# An antibody interface with a Parabacteroides DUF86 protein

The site on the DUF86 domain-containing protein from Parabacteroides posed a problem of mixed chemistry. Its largely helical surface placed lysines beside acidic residues, histidines and aliphatic side chains, so a group suited to one residue could be a poor neighbour to the next.

Target sequence: MTPDDMFVLDGVCMKLIFIGESVKTIDKLSEGELFSLYPVIPWKEIMKLRDVIAHHYLKIDVDIVYSTMKEDLPLLQATLLSMKQAILS

Starting antibody Fv: VH: QVQLVESGGGVVRPGRSLRLSCAASGFTFSYYDFNWVRQAPGKGLEWVAYINYDGSQKYYRDSVKGRFTISRDDSKNTLYLQMNSLRTEDTAVYYCARDRASFLIPPSDDEYTPVWGLGTTVTVSS VL: DIVMTQSPLSLSVTPGEPASISCRSSQSLLPFYGKSSLDWYLQKPGHSPQLLIYLASIRASGVPDRFSGSGSGTEYTLKISRVEAEDVGVYYCMQDFAFPETFGQGTKLEIK

Predicted structure:
């Protein structure tokens, strides 16, 4: 792992921590009802993001992190936006 | 050695309460999520409850929601299941289990896989 | 809830012969990043469940290489290339893709 990889990993991990905590908050405020509306999303795994970064950082697979940002983040962002619209309506 | 040991099972009448404990050792308790899983006599495995690493997220199977409470005390490395208003269908061996790690951890790492206790028996009968 | 359906529910095998157990889920267990949240457990008589396979295809530490898992999406298979006497017990598939976590009904494996 190069110094440049570590810098990118740190920046991505901070964003993933925010996403994980945001999903936990949305789940609490909605009392779990939003999970059933978006079954394609692995809600348990997303909620674990903060824990793995806080406690298991040196074991994180950098290739999974890059693929998550590149391939999976757009779906998650779209889903979170839809959930926000549902709560606010 | 990673170890989970359940206790607090027993024989009780319907409507009574029990508290199960799960004592953990050999790993940093505060880093992990936990589950309770039960198995009725001669039946399959059935998930009961989940608690995440900081206790901020708890989930229950529908049949126990409102009656059972999962909790953790990180200062004692202990997981709990408070079982109120017990019914005969709650009769089972109860296992505690350390949940698996996130998908961000390589699958070959020992921390990825769950760890199970030996079980404690709860019998609810008239 | 995600329903997990195993087949067969009972299996009688001559020692040294192969065995195969299938597990079907009522929805895909594939997370938004390509790893199926499907585990296989063996519960030997009188024991707690032990993990055999996780993420559909990865053997847990200490599990013999005669055990293999495959599948994706909604269809999964556990294979034992040559059954031994110690393999007797009940096999469960389990998903932890979504709450509630759910198990298949179990497949009892016996030796002829």
């Amino acid at each position: 792992m190069t110094p440049d990889d570590m810098f990118v990993l740190d920046g991505v991990c901070m964003k993933l921590i925010f996403i994980g905590e945001s999903v936990k908050t949305i789940d609490k405020l909605s009392e779990g009802e939003l999970f059933s509306l978006y079954p394609v999303i692995p809600w348990k795994e997303i909620m674990k993001l903060r824990d793995v970064i806080a406690h298991h950082y040196l074991k994180i697979d950098v290739d999974i992190v890059y693929s998550t940002m590149k391939e999976d983040l757009p779906l998650l962002q779209a889903t979170l936006l839809s959930m926000k619209q549902a709560i606010l309506s | 050695q990673v170890q989970l040991v359940e206790s607090g099972g027993g024989v009780v009448r319907p409507g009574r309460s029990l508290r199960l404990s799960c004592a953990a050792s050999g790993f940093t308790f505060s880093y992990y999520d936990f589950n309770w899983v039960r198995q009725a006599p001669g039946k399959g495995l059935e998930w009961v409850a989940y608690i995440n690493y900081d206790g901020s997220q708890k989930y229950y199977r529908d049949s126990v929601k409102g009656r059972f409470t999962i909790s953790r005390d990180d200062s004692k490395n202990t997981l709990y299941l408070q079982m109120n208003s017990l019914r005969t269908e709650d009769t089972a061996v109860y296992y505690c289990a350390r949940d698996r790690a996130s998908f961000l951890i390589p699958p070959s790492d020992d921390e990825y896989t769950p760890v199970w206790g030996l079980g404690t028996t709860v019998t609810v009968s008239s | 809830d995600i329903v997990m359906t195993q087949s067969p529910l009972s299996l009688s095998v001559t020692p040294g012969e192969p065995a195969s157990i299938s597990c079907r889920s009522s929805q895909s267990l594939l997370p938004f990043y390509g790893k199926s949240s499907l585990d296989w457990y063996l519960q030997k008589p009188g024991h707690s469940p032990q993990l055999l396979i996780y993420l559909a295809s990865i053997r847990a530490s200490g599990v013999p290489d005669r055990f293999s898992g495959s599948g994706s999406g909604t269809e999964y298979t556990l294979k034992i290339s040559r059954v031994e006497a110690e393999d007797v017990g009940v096999y469960y598939c389990m998903q932890d893709f979504a709450f509630p976590e759910t198990f298949g009904q179990g497949t009892k494996l016996e030796i002829k």

All structures and binding effects here were predicted by computation, and none was measured. In each trial, a script made one or more swaps in the template, the best design so far. Antibody residues are labelled heavy or light, and unlabelled residues belong to the target. Numbering runs sequentially along each chain.

## The surface around Pro42 and Lys44

Trial 1 combined heavy F103P with light P31I/F97Y. Heavy Phe103 had touched Glu45, Leu49 and Ile64, light Pro31 Pro42, and light Phe97 Ile41 and Pro42. The variant scored level with the template, which was retained. Light Tyr97 hydrogen-bonded to the backbone from Pro39 to Ile41 and light Ile31 reached Glu45, perhaps offsetting the packing lost with heavy Pro103.

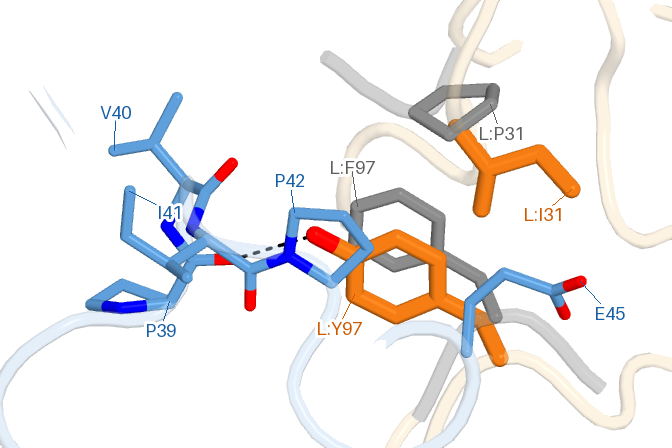
Light P31I/F97Y near Pro39 to Pro42 and Glu45, with old side chains gray, new ones orange and target residues blue. These views use one predicted model apiece and draw its polar contacts as dashes; the discussion ignores those that don't recur across predictions.

Trial 2 made heavy Y31L/L104Y/E111H and light E101D. Heavy Tyr31 had lain against His55 and His56, and heavy Leu104 against Leu49, Val52 and Ile64; heavy Glu111 had paired with Lys59, and light Glu101 with Lys44. The variant underperformed in silico. Light Asp101 kept its salt bridge, but the heavy swaps gave up packing against His55 and Val52 and a bridge to Lys59, any of which might have been costly.

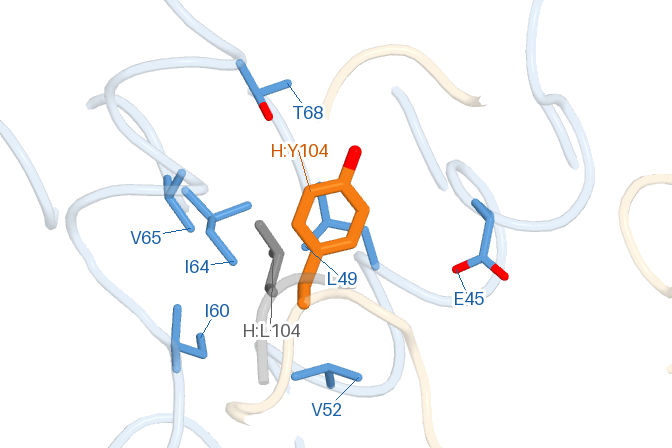
Heavy L104Y among Leu49, Val52, Ile60 and Ile64.

Trial 3 tested light E101Y alone, replacing the glutamate paired with Lys44. It was predicted to bind better and became the template. The tyrosine both hydrogen-bonded to Lys44 and lay against it, while light Asp96 gained a backbone hydrogen bond with that residue. Lysine carries its charge on a long hydrocarbon stem, and tyrosine probably suited both parts.

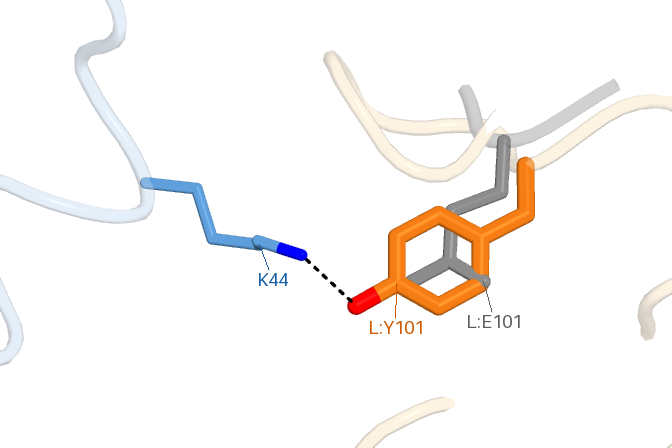
Light E101Y beside Lys44.

## The helix bearing Val52, His55 and His56

In trial 4, heavy Y31F/S102R and light P31R replaced residues touching His55 and His56, Val52, and Pro42, respectively. The variant scored far below the template. No reliable binding arrangement emerged, although crowding by the long arginines was one conceivable cause.

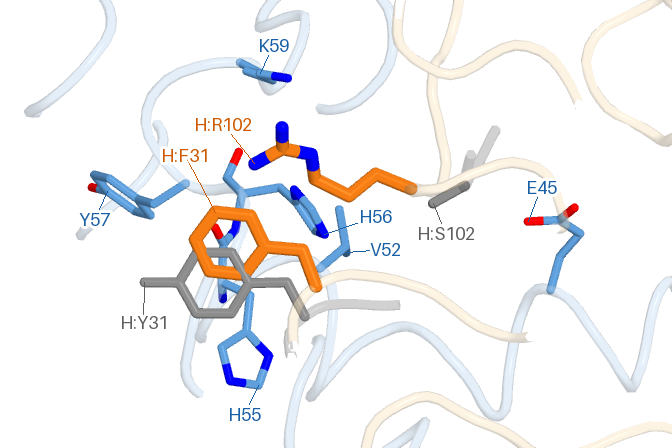
Heavy Y31F/S102R superimposed on the template's pose, near Val52, His55 and His56.

Trial 5, heavy Y31P/D33K/S102T, altered the same histidine and Val52 contacts along with the salt bridge from heavy Asp33 to Lys48. The predicted effect was strongly negative, and the complex could not be modelled with confidence. Placing a lysine opposite Lys48 plausibly caused repulsion, but that swap was not isolated.

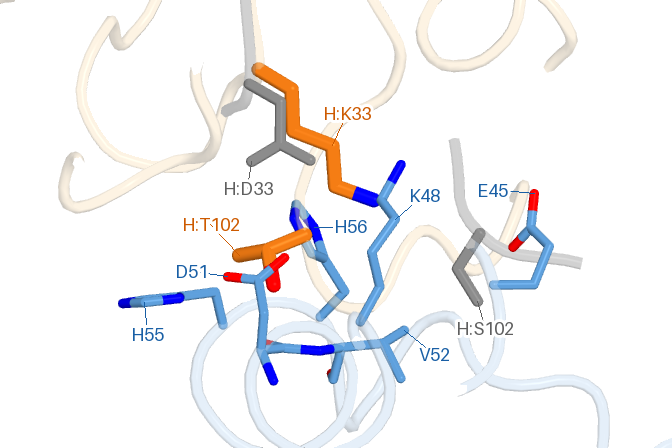
Heavy D33K/S102T superimposed on the template's pose, near Lys48, Asp51 and Val52.

## The neighbourhoods of Asp51, Asp61 and Ile64

Trial 6 introduced heavy Y53P/F103V/I105V/P106R. Heavy Tyr53 had touched Asp51 and His55; heavy Phe103, Glu45, Leu49 and Ile64; heavy Ile105, Val52, Lys59 and Ile60; and heavy Pro106, Asp61. The predicted effect was about neutral, and the template stood. Both valines covered less surface, for which backbone hydrogen bonds from heavy Arg106 to Lys59 and Ile60 may have compensated.

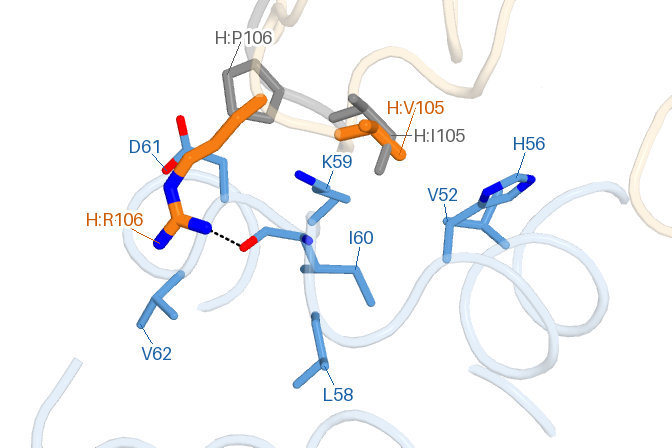
Heavy I105V/P106R near Val52, Lys59, Ile60 and Asp61.

Trial 7 made the single swap light K35L, at a residue that only grazed Ile64. The variant was predicted to bind far worse and could not be placed reliably on the target. So slight a contact did not explain the result; the lysine may have supported its own loop.

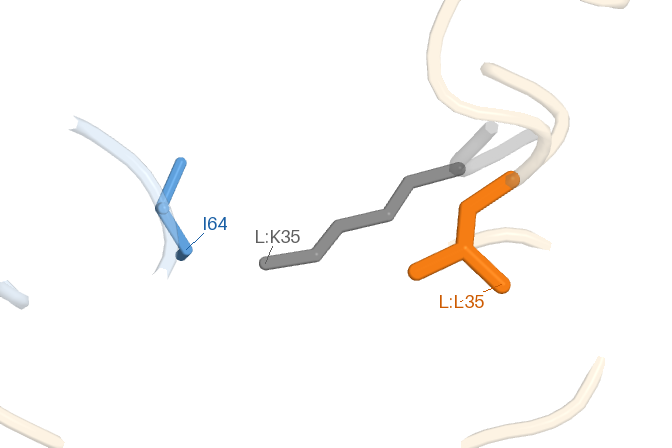
Light K35L superimposed on the template's pose, near Ile64.

Trial 8 joined heavy Y53P/P106K to light P31I, at positions touching Asp51 and His55, Asp61, and Pro42, respectively. It outperformed the template in silico, and all three swaps were carried forward. Those contacts persisted, light Ile31 and light Phe32 reached Glu45, and heavy Asn52 hydrogen-bonded to Asp51. These additions may have helped, though heavy Y53P and light P31I had each appeared in a neutral combination.

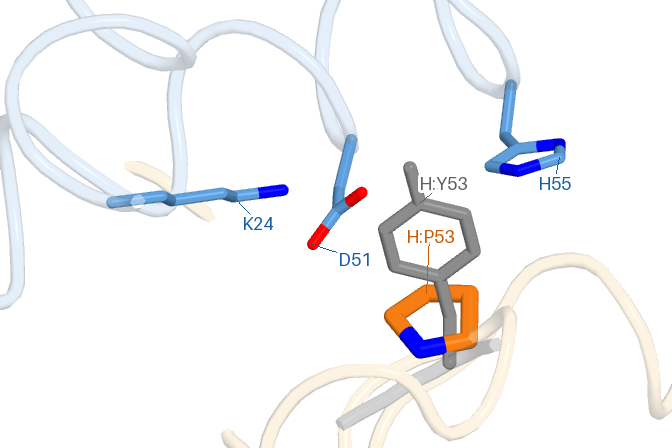
Heavy Y53P with Lys24, Asp51 and His55.

## The heavy CDR3 loop

Trial 9 lengthened an acid paired with Lys48 through heavy D99E. The variant scored about the same as the template and was not adopted. The glutamate bridged Lys44 as well as Lys48, but the cost of desolvating and ordering the charges may have cancelled the added attraction.

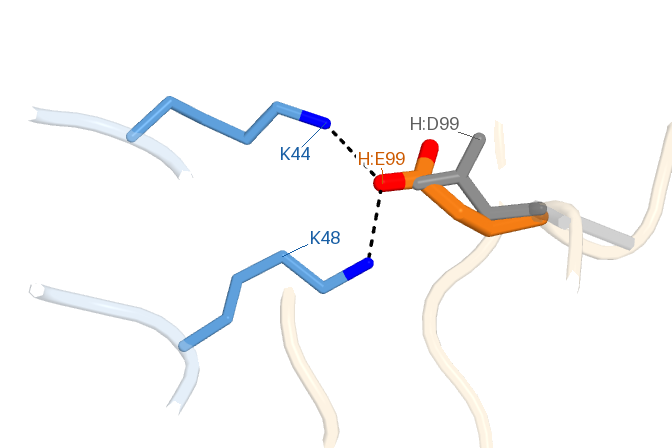
Heavy D99E with Lys44 and Lys48.

Trial 10 made heavy Y31L/L104K/Y112N. Heavy Tyr31 had touched His55 and His56, and heavy Leu104 Val52 and the Asp61 backbone, while heavy Tyr112 had no persistent partner. The variant underperformed severely in silico. Heavy Leu31 preserved the histidine contacts, whereas heavy Lys104 exchanged Val52 for Ile64. A charge in these nonpolar surroundings was a possible cause, as was a change in loop shape from heavy Asn112.

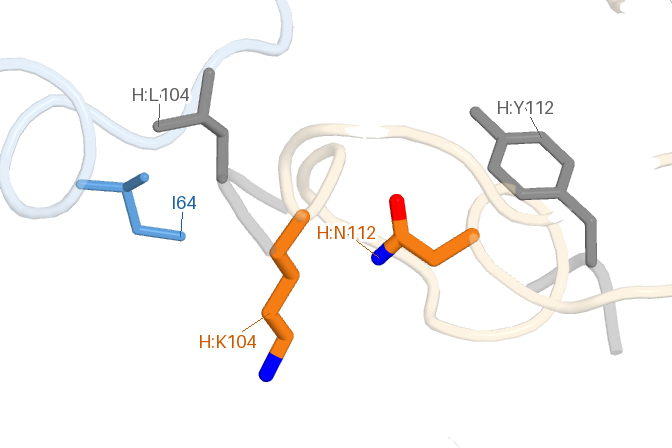
Heavy L104K/Y112N with Ile64, the template superimposed on the variant's pose.

Trial 11 combined heavy F103V/K106R/E111D with light F97Y. Heavy Phe103 had touched Glu45, Ile64 and Thr68, and the others Asp61, Lys59 and Pro42, respectively. The predicted effect was negative. Heavy Arg106 formed a salt bridge with Asp61 and light Tyr97 again bonded to the target backbone, but lost packing, including that of heavy Phe103 against Ile64 and Thr68, may have outweighed both.

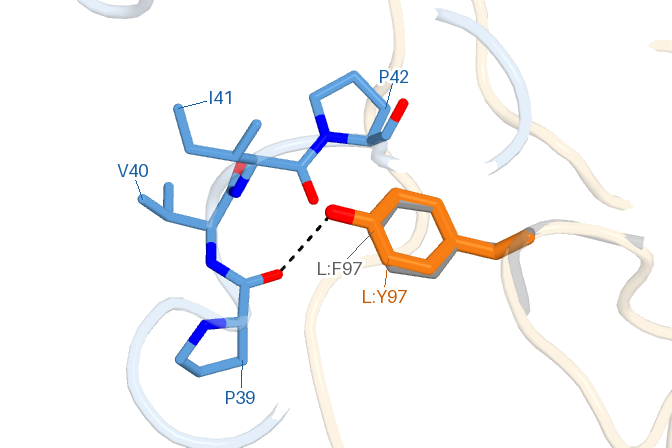
Light F97Y beside Pro39, Val40, Ile41 and Pro42.

## Lys44 and the rim of the site

In trial 12, heavy Y59L and light D96N/F97L replaced residues contacting Asp27, Lys44 and Pro42, respectively. Predicted binding was essentially unchanged, and the template was kept. Both light positions held their contacts, while heavy Leu59 lost the hydrogen bond to Asp27, suggesting that this bond was dispensable.

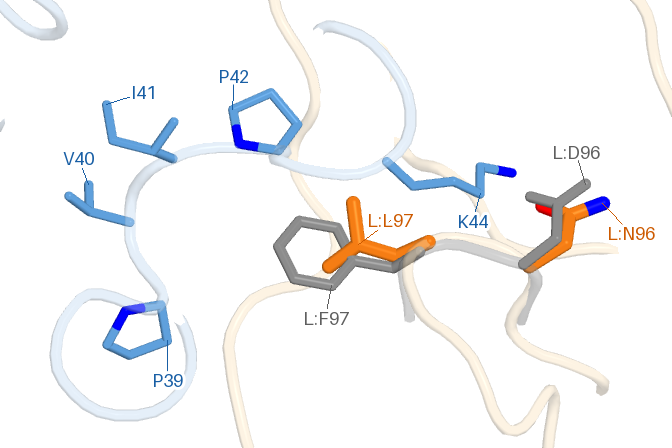
Light D96N/F97L near Pro42 and Lys44.

Trial 13 made heavy S30M/D54V and light Q27L/Y101Q. Heavy Ser30 had skimmed His55, heavy Asp54 had sat near Asp51, light Gln27 had bonded to the Pro39 backbone, and light Tyr101 had held Lys44. The variant scored below the template. Light Gln101 scarcely reached Lys44, a likely contributor given trial 3, although the Pro39 hydrogen bond also disappeared.

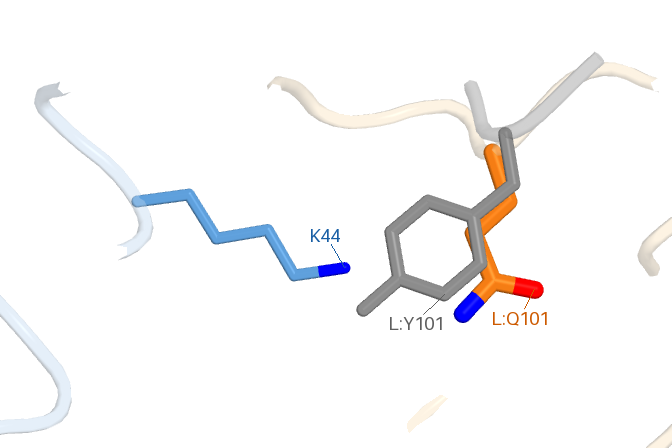
Light Y101Q beside Lys44.

## The surface from Pro39 to Asp72

Trial 14 applied heavy Q57Y/L104A and light F99Q to residues resting against Lys24, Val52 and Lys44, respectively. The variant was predicted to bind worse. Light Gln99 still touched Lys44, but heavy Tyr57 left Lys24 and heavy Ala104 kept only its backbone bond to Asp61. Reduced packing, also seen at His55 and His56, was the probable cost.

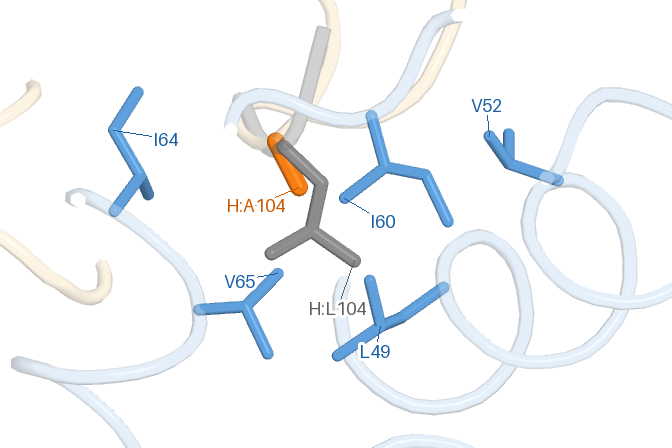
Heavy L104A among Leu49, Val52, Ile60, Ile64 and Val65.

Trial 15 combined heavy D33G/F103R with light L30Y. Heavy Asp33 had paired with Lys48, heavy Phe103 had touched Glu45, Ile64 and Thr68, and light Leu30 had brushed Val40 and Pro42. The design scored far below the template. Light Tyr30 bonded to Asp72 and heavy Arg103 still met Ile64, but these contacts apparently could not replace the missing salt bridge and aromatic packing.

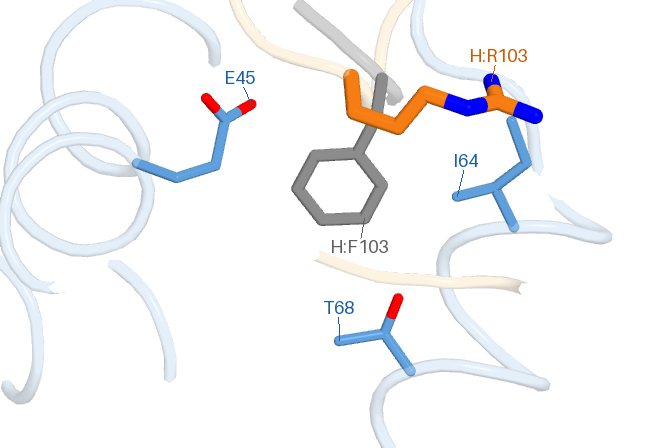
Heavy F103R with Glu45, Ile64 and Thr68.

Trial 16 combined heavy D99E/A101L/D110P with light F97Y. Heavy Asp99 had paired with Lys48 and light Phe97 had touched Pro42, while heavy Ala101 and heavy Asp110 lacked lasting target contacts. The design scored above the template and replaced it. Heavy Leu101 reached His56, light Tyr97 bonded to the Pro39 and Ile41 backbone, and heavy Glu99 retained Lys48. The new contacts may have helped, as might loop stiffening by heavy Pro110, but no single swap could be credited.

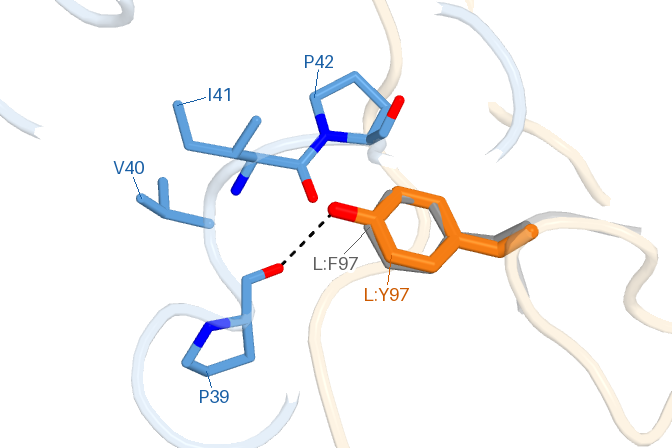
Light F97Y against the loop from Pro39 to Pro42.

Trial 17 made heavy I105V/K106R/E111D and light Y33G. Heavy Ile105 had touched Val52, His56 and Lys59; heavy Lys106 and heavy Glu111 had paired with Asp61 and Lys59; and light Tyr33 had contacted Ile64, Ser67 and Asp72. The variant performed comparably in silico, leaving the template in place. Both salt bridges survived while heavy Val105 and light Gly33 shed contacts, so the contacts alone did not explain this tolerance.

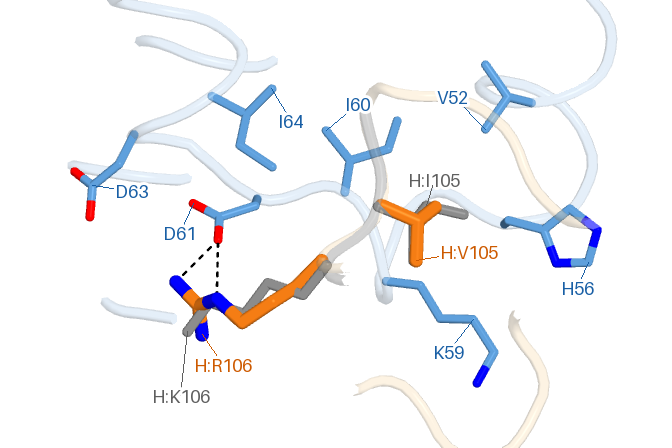
Heavy I105V/K106R near Val52, His56, Lys59 and Asp61.

## The interface as a whole

The best design came from trial 16 and was predicted to bind far better than the start. It carried heavy Y53P/D99E/A101L/P106K/D110P and light P31I/F97Y/E101Y.

Final sequence: VH: QVQLVESGGGVVRPGRSLRLSCAASGFTFSYYDFNWVRQAPGKGLEWVAYINPDGSQKYYRDSVKGRFTISRDDSKNTLYLQMNSLRTEDTAVYYCARERLSFLIKPSDPEYTPVWGLGTTVTVSS VL: DIVMTQSPLSLSVTPGEPASISCRSSQSLLIFYGKSSLDWYLQKPGHSPQLLIYLASIRASGVPDRFSGSGSGTEYTLKISRVEAEDVGVYYCMQDYAFPYTFGQGTKLEIK

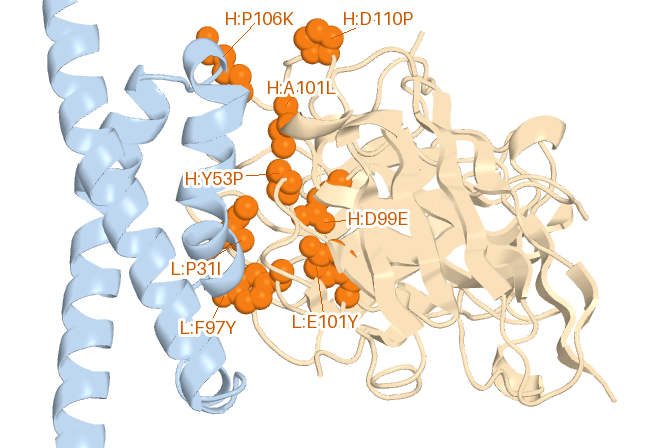
The final complex, with the target pale blue, the antibody pale orange and side chains differing from the start as orange spheres.

The predictions most clearly favored tyrosine at light 101, packing against Lys44 while hydrogen-bonding to it, the only gain traced to one swap. Combined swaps suggested keeping an acid at heavy 33 for Lys48, tyrosine at heavy 31 for His55 and His56, serine at heavy 102 beside Val52, and leucine at heavy 104 for the aliphatic patch. The best design also offered heavy Glu99 to Lys48, heavy Asp109 and heavy Glu111 to Lys59, heavy Lys106 to Asp61 and heavy Leu101 to His56, with light Ile31 and light Tyr97 around Pro42, though their separate benefits were not established.

The predictions disfavored leucine in place of light Lys35, despite its minimal contact. Variants placing a positive charge at heavy 33, 102, 103 or 104, or at light 31, all scored far below their templates, although each carried other swaps. Extra salt bridges did not reliably help, and the models appeared to prefer polar contacts added with the surrounding packing intact.